Side-chain changes in a nanobody designed against a Miltoncostaea CoA-binding protein

The target is a CoA-binding protein from Miltoncostaea, or possibly one domain of it: MARFAGMADGAPSDEVRRILERHRRIAMVGLSPREDRPSHRVMVHMRAQGYAITPVNPTCDAVDGLPCAASLDEAAERGPLGIVNVFRRAVDIPPVVDDAIRLGAEVVWLQLGLREEGSAARAAAAGLQVVQDRCIKIEHCRFFGGLDVVGLSTGVIGSRRMAAFRP

The starting nanobody, numbered sequentially along its chain, is: QVQLVEYGGGSVQAGGYLRLSCVASGSLSSFVELGWYRQAPGKERELVASIIIEGFTEYADSVKGRFTISRDNAKNTVYLQMNSLKPEDTAVYYCAADNWLADDDEYWGQGTQVTVSS

The predicted pose of the binder on its target:
Amino acid sequence: MARFAGMADGAPSDEVRRILERHRRIAMVGLSPREDRPSHRVMVHMRAQGYAITPVNPTCDAVDGLPCAASLDEAAERGPLGIVNVFRRAVDIPPVVDDAIRLGAEVVWLQLGLREEGSAARAAAAGLQVVQDRCIKIEHCRFFGGLDVVGLSTGVIGSRRMAAFRP
Amino acid sequence: QVQLVEYGGGSVQAGGYLRLSCVASGSLSSFVELGWYRQAPGKERELVASIIIEGFTEYADSVKGRFTISRDNAKNTVYLQMNSLKPEDTAVYYCAADNWLADDDEYWGQGTQVTVSS
């Protein structure tokens, strides 16, 4: 199994690994029913790894046969939220995170390319674990060596750390 | 807004090679993912290869070891090197730039035909 040694950005590997080991439920906010969309591909990978996925998308009834929830409120009626994984624009992140806090989510995970520091601070203050600017599929591959693990370096992959990508 | 234009499509015999280029009208550096997709007649569009920020790449199982995606940021261009082509690779190939948001933040080229004859 390849591991990314020499991470220049210093992200806490043990914390992200523990999140992926401890939580098996993911509510995916902004999950697309279109098979060619990145959120859909992420869902397929995580589901194949044994995670229980709740699609949260008010514009569709189902994704890949999984019934969609129209909101995090509706998703929470089906069971604990676990990880709330967000594929929404920065302007749309605060209400999603505030709902995740209110509804007892354990983790807020803003996908690759997404940061919202105000929401991250509020979630952390409420006792949630927070991950920003990381792809949950890529991180799972990094720690557990999924069949399609590919990487050019040992660094954490995030938009803000492109210049520090090399160890 | 960015406009994407694909080049390099055409007809080739099985076992041959082609190199596709996708030239952007503006900077590609802010997109989370740059990728090549293909759509064969009667089939859904599928990911062929993508390059994600900092060089993480993903390939469809059917093309691994044969296709290589790369980028040249100075030229705002993404490439797809296609080797050991098979008739099953026949499709319209599309370039896309994507920020991994809901379905309204993606940009596509018009596509280029690749035809592989046996």
């Amino acid at each position: 199994m390849a591991r990314f040694a020499g991470m220049a950005d210093g992200a806490p590997s043990d914390e992200v690994r523990r999140i992926l080991e401890r939580h098996r439920r993911i509510a995916m906010v902004g999950l697309s029913p279109r098979e060619d969309r990145p959120s859909h591909r992420v869902m397929v990978h995580m589901r194949a790894q044994g995670y229980a996925i709740t699609p949260v998308n008010p514009t569709c009834d189902a994704v890949d046969g999984l019934p969609c929830a129209a909101s995090l409120d509706e998703a929470a009626e089906r069971g604990p939220l676990g990880i709330v994984n967000v594929f929404r624009r920065a302007v749309d992140i605060p209400p999603v995170v505030d709902d995740a806090i209110r509804l007892g989510a354990e983790v807020v995970w803003l996908q690759l390319g997404l940061r919202e520091e105000g929401s991250a601070a509020r979630a952390a203050a409420a006792g949630l674990q927070v991950v920003q600017d990381r792809c949950i599929k890529i991180e799972h591959c990094r720690f557990f060596g999924g069949l399609d693990v590919v990487g050019l370096s040992t660094g954490v992959i995030g938009s803000r750390r492109m210049a520090a990508f090399r160890p | 807004q960015v406009q994407l234009v694909e080049y390099g499509g055409g007809s080739v015999q099985a076992g041959g090679y082609l190199r596709l280029s996708c030239v952007a009208s503006g900077s590609l550096s802010s997109f989370v993912e740059l990728g090549w997709y293909r759509q064969a007649p009667g089939k859904e569009r599928e990911l062929v290869a993508s390059i994600i920020i900092e060089g993480f790449t993903e390939y469809a199982d059917s093309v691994k070891g044969r296709f290589t995606i790369s980028r040249d940021n100075a030229k705002n261009t993404v490439y797809l090197q296609m080797n050991s082509l098979k008739p099953e690779d026949t499709a319209v190939y599309y370039c896309a730039a994507d920020n991994w948001l809901a379905d309204d933040d993606e940009y596509w080229g018009q596509g280029t035909q690749v035809t592989v004859s046996s």

All structures and binding outcomes described here are computational predictions, and none comes from an experiment.

With E54Q in place, the binder is predicted to underperform the starting design, which remains the running best. In CDR2, Glu54 lies against the target's Ile157, Met162 and Phe165 and hydrogen-bonds to the Met162 backbone. Gln54 instead meets target Leu112 in a shifted pose, and binder Asp103 loses its hydrogen bond to target Ser32. The neutral amide may hold the original position less well than the carboxylate.

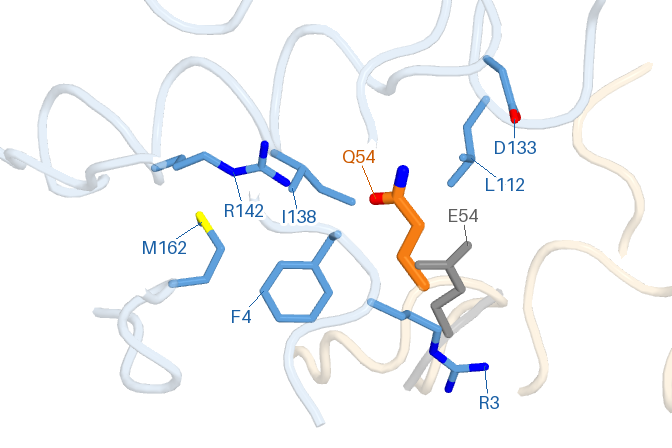
E54Q near target Leu112, Ile138 and Met162, with the old side chain gray, the new one orange and target residues blue. In every panel, a dashed line is a polar contact in that particular model; the text follows the consensus of the predictions, so the two can differ.

The L101G variant is assessed next, and its predicted binding is stronger than that of the running best, so the change is kept. Leu101, in CDR3, rests on the target's Arg89 and Leu114, whereas Gly101 makes a backbone-to-backbone hydrogen bond with Arg89. As the pose shifts, binder Glu58 gains a salt bridge to target Arg41, although the Asp103 bond to Ser32 is lost. Removing the branched side chain plausibly lets the two loops approach more closely.

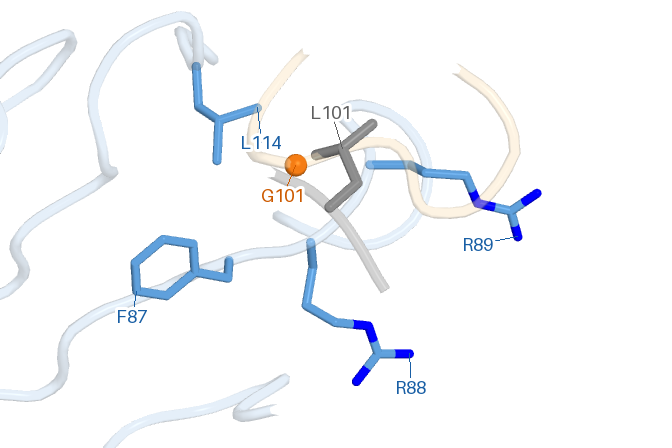
L101G beside target Phe87, Arg88, Arg89 and Leu114.

G101A is, by prediction, neutral for binding, and glycine stays. Ala101 bonds to the backbone of target Arg88 instead and leans on Arg89, while binder Asp103 regains its bond to target Ser32. There seems to be room for a methyl group, but no benefit from one.

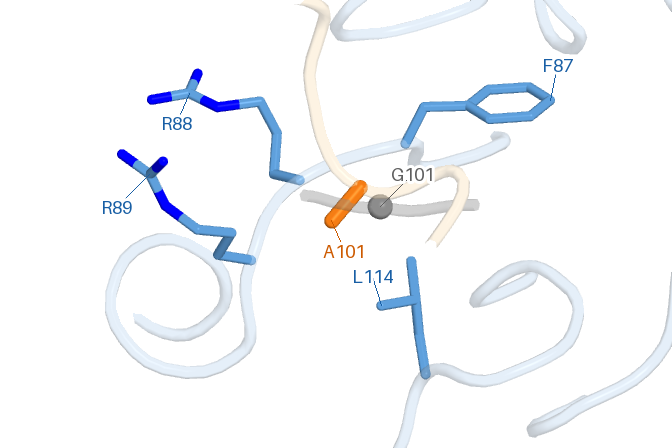
G101A beside target Arg88 and Arg89.

The variant combining D98N and W100Y looks like a better binder in the model and becomes the running best. In CDR3, Asn98 replaces a salt bridge to target Arg37 with a hydrogen bond and stays against Pro38. Tyr100 keeps the tryptophan's contacts with target Pro38, Phe87 and Leu112, gives up Cys135 and adds Val42 and Gln111. The pose moves, and the backbone of binder Asn99 also bonds to Arg37. A smaller ring with a polar tip may suit this largely nonpolar patch, but the credit cannot be divided between the changes.

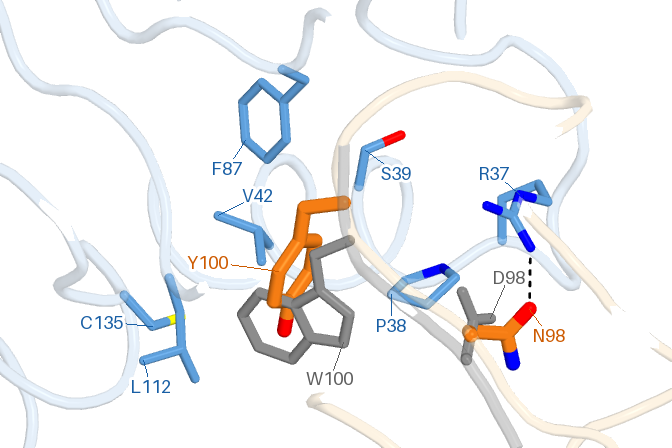
D98N and W100Y among target Arg37, Pro38, Val42, Phe87 and Leu112.

Once I52R is introduced, the binder is predicted to be far weaker, and the change is dropped. Ile52, in CDR2, sits against Ile138 on a target helix. The variant cannot be placed on the target with confidence, so its contacts are unknown. A long, charged side chain is probably a poor partner for this hydrophobic spot.

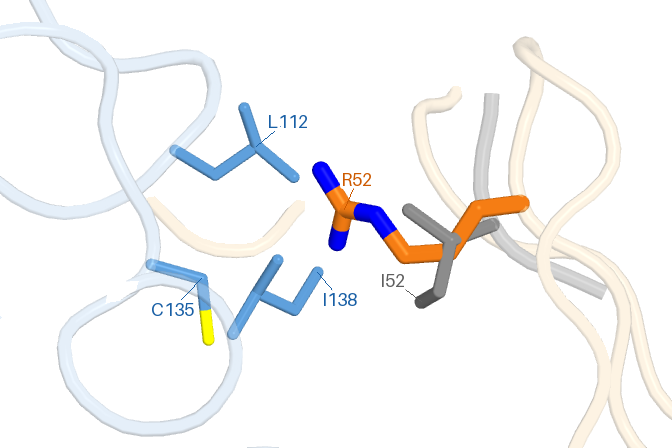
I52R, laid onto the earlier design's pose, near target Leu112, Cys135 and Ile138.

Owing to E33R and N98Q together, the modelled complex weakens greatly, and neither is kept. Glu33, in CDR1, forms a salt bridge with target Arg41. Arg33 reaches the backbone of target Asp36 but brings a positive charge close to Arg41, while Gln98 only grazes Arg37. In the altered pose, the binder's framework also loses the bond from Tyr37 to Arg41 and the salt bridge from Arg45 to Asp36. Charge repulsion is a likely contributor, though it is not tested alone.

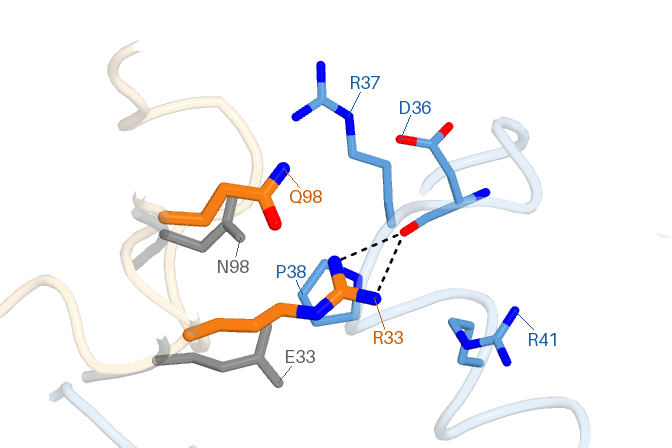
E33R and N98Q facing target Asp36, Arg37, Pro38 and Arg41.

With Y100L in place, the binder is expected to fall short of the running best, so tyrosine stays. Leu100 still meets target Pro38 and Leu112 and picks up Cys135, but it loses Val42, Phe87 and Gln111. The pose shifts, and the binder's Asn99 bond to Arg37 disappears. Hydrophobicity alone seems insufficient here without the reach and flat face of a ring.

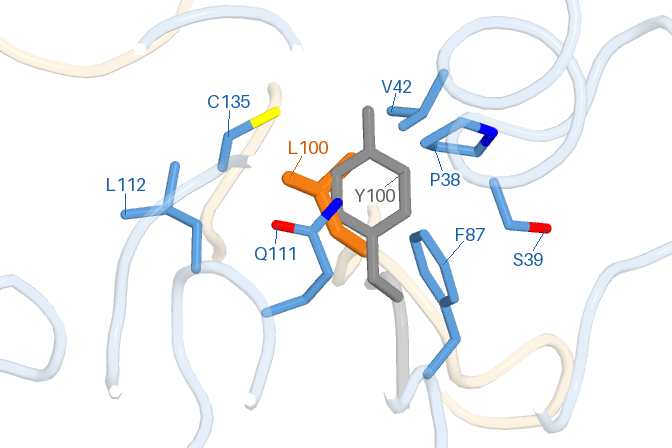
Y100L among target Pro38, Val42, Phe87, Gln111, Leu112 and Cys135.

For the F56W variant, computed binding is on par with that of the running best, and phenylalanine is retained. Both CDR2 rings lie on target Ile138, with tryptophan exchanging a contact with Leu152 for one with Cys141. The larger ring appears to trade one nonpolar neighbor for another without net gain.

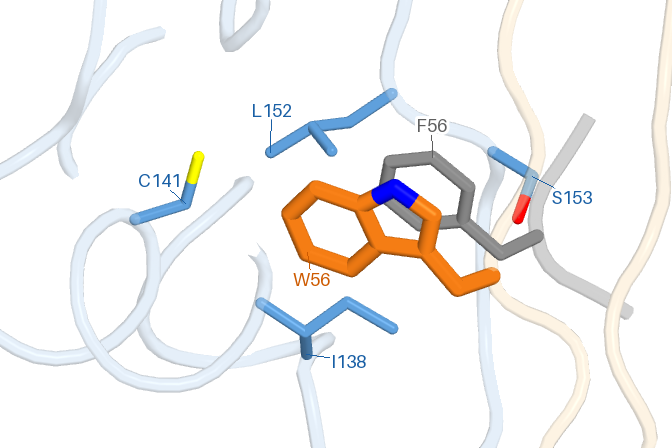
F56W beside target Ile138, Cys141 and Leu152.

Taken together, N98K and D105W are a large predicted loss for binding and are discarded. In the running best, Asn98 bonds to target Arg37, and Asp105, also in CDR3, only brushes Arg37 and Arg89. No reliable pose emerges for the variant. Adding a positive charge and removing a negative one near these arginines may be unfavorable, as may the tryptophan's bulk, but the causes cannot be separated.

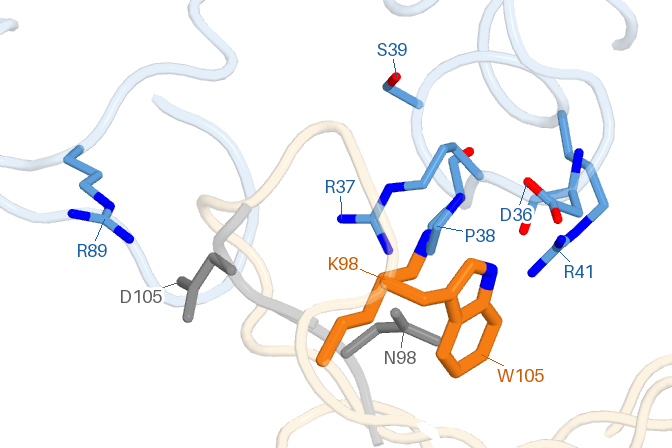
N98K and D105W, laid onto the earlier design's pose, near target Arg37, Pro38 and Arg89.

The Y100K variant looks computationally like a worse binder than the running best and is set aside. Lys100 abandons the patch occupied by tyrosine and touches only target Gly113. In the new pose, binder Asp103 swaps its salt bridge with target Arg37 for hydrogen bonds to Arg37 and Ser39, and Asn99 loses its bond. As with leucine, the loss of the ring's broad packing is a plausible cause.

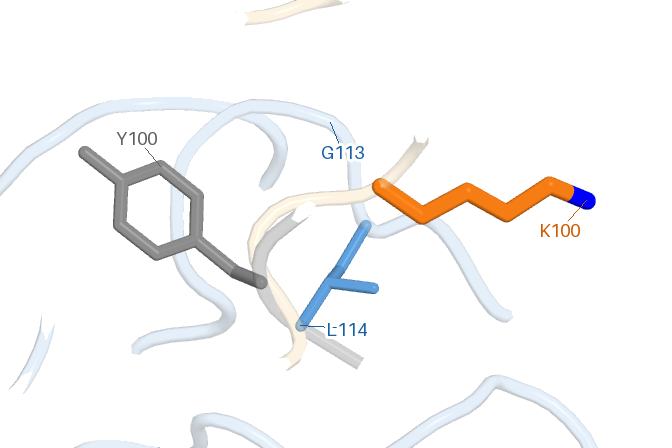
Y100K near target Gly113 and Leu114, with the old binder laid onto the new pose.

Once G101N and D103G are introduced, predicted binding is neither tighter nor weaker, and the running best stands. Asn101 rests on target Arg88 and Arg89 in place of glycine's backbone bond. Gly103 gives up the aspartate's links to target Ser32 and Arg37. Either those links matter little or the new packing offsets their loss.

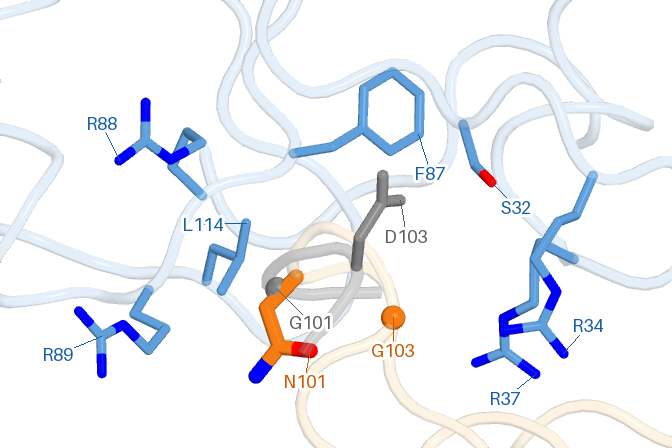
G101N and D103G near target Ser32, Arg37, Arg88 and Arg89.

With D104A, the modelled complex holds about as well as before, and the change is not adopted. Alanine removes a CDR3 salt bridge to target Arg89, and the Asn99 bond to Arg37 is lost as the pose shifts. This bridge seems dispensable, perhaps because water competes well for charges on loops.

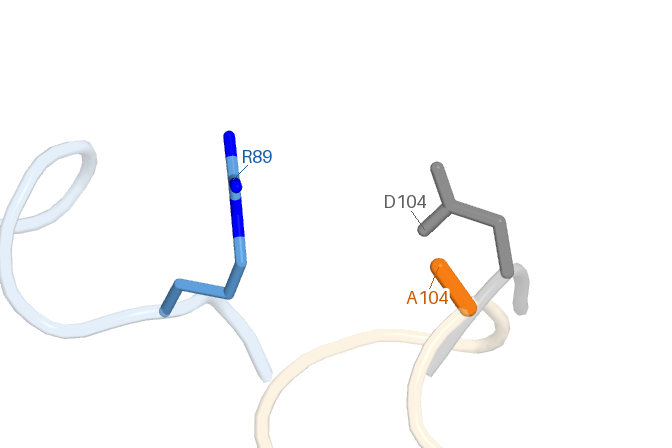
D104A beside target Arg89.

With E58Q and D105L in place, the binder is predicted to trail the running best, so both are dropped. Glu58, in CDR2, forms salt bridges with target Arg41 and Lys137, whereas Gln58 keeps only a hydrogen bond to Lys137. Leu105, like the aspartate, hardly reaches the target. The contacts point toward position 58, although both changes remove negative charge near basic residues.

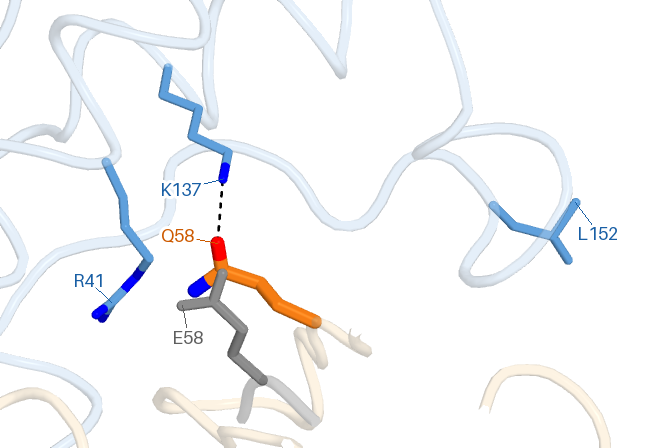
E58Q near target Arg41, Lys137 and Leu152.

The G55M variant has stronger computed binding than the running best and replaces it. Gly55, in CDR2, has no lasting contact with the target, and Met55 only skims its Gly151, Leu152, Ser153 and Arg161. Meanwhile, binder Glu33 loses contact with target Pro38, and Tyr100 with Leu112. These contacts do not readily explain the gain.

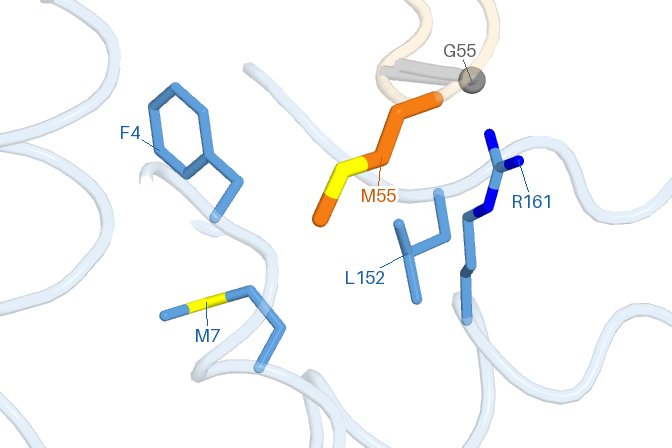
G55M near target Leu152 and Arg161, with the old binder laid onto the new pose.

E33Q is a large loss for predicted binding, and glutamate is retained. Gln33 still hydrogen-bonds to target Arg41, but the salt bridge is gone and the pose shifts. Binder Tyr37 loses its bond to Arg41, Asn98 its bond to Arg37, and Phe56 its contact with Leu152. Extra packing by Tyr100 does not compensate. Because glutamine is nearly the same shape as glutamate, this lone change suggests that the charge itself matters.

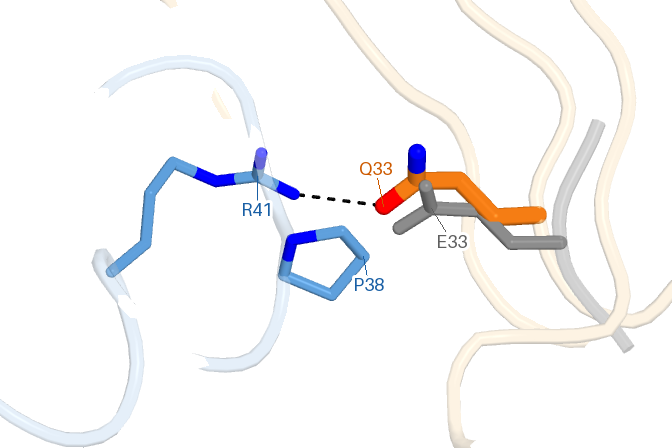
E33Q beside target Pro38 and Arg41.

The variant carrying E33Y and G101Q looks like a worse binder in the model and is not kept. Tyr33 lies on target Pro38, with no salt bridge to Arg41. Gln101 leaves Arg89, bonding to target Gln111 and the Leu112 backbone. As the pose moves, binder Tyr37 turns from Arg41 to target Asp36 and Arg37, and Asn98 loses its bond. The result fits a need for glutamate at position 33, though Gln101 may contribute.

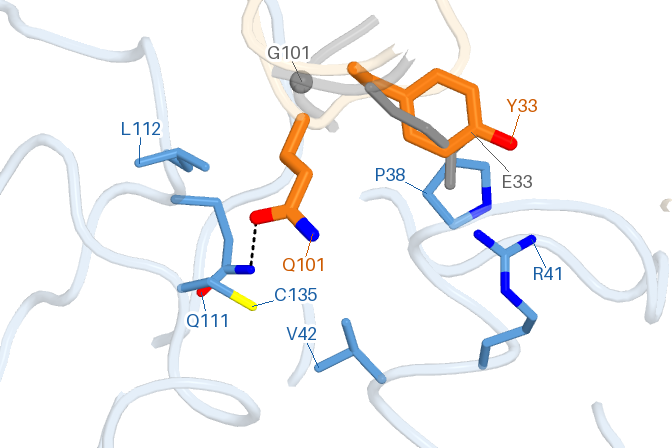
E33Y and G101Q near target Pro38, Arg41, Gln111 and Leu112, with the old binder laid onto the new pose.

The best design overall carries G55M, D98N, W100Y and L101G. It has a confidently modelled interface and is predicted to bind far better than the starting design. Its sequence is: QVQLVEYGGGSVQAGGYLRLSCVASGSLSSFVELGWYRQAPGKERELVASIIIEMFTEYADSVKGRFTISRDNAKNTVYLQMNSLKPEDTAVYYCAANNYGADDDEYWGQGTQVTVSS

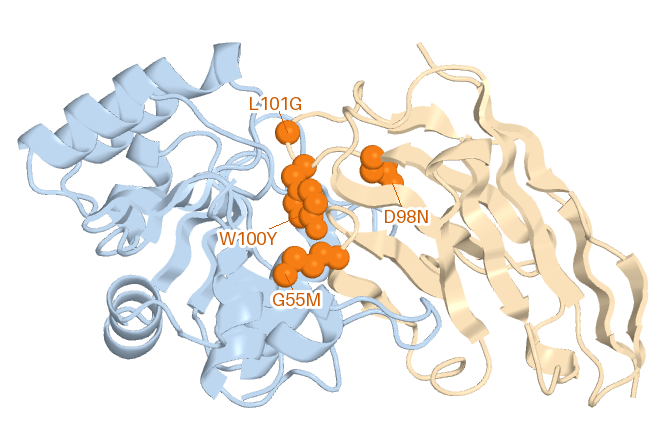
The final complex, with the target pale blue, the binder pale orange and side chains that differ from the start as orange spheres.

Against this target, the predictions favor a binder with Glu33 paired to the target's helical Arg41, supported by framework Tyr37, and probably an acid at position 58 facing target Lys137. They favor nonpolar Ile52 and an aromatic residue at 56 against target Ile138, glutamate over glutamine at 54, and methionine over glycine at 55. In CDR3, the preferred combination is Asn98 bonding to target Arg37, Tyr100 on the patch around Pro38 and Phe87, and glycine or alanine at 101, close to the backbone of the Arg89 loop. Not every salt bridge appears necessary, since the one from binder Asp104 can go without a predicted penalty. The predictions disfavor removing the charge at 33, replacing the ring at 100 with leucine or lysine, and placing arginine at 52. Positive charges facing the target's arginines also appear best avoided, although these are tested only in paired changes.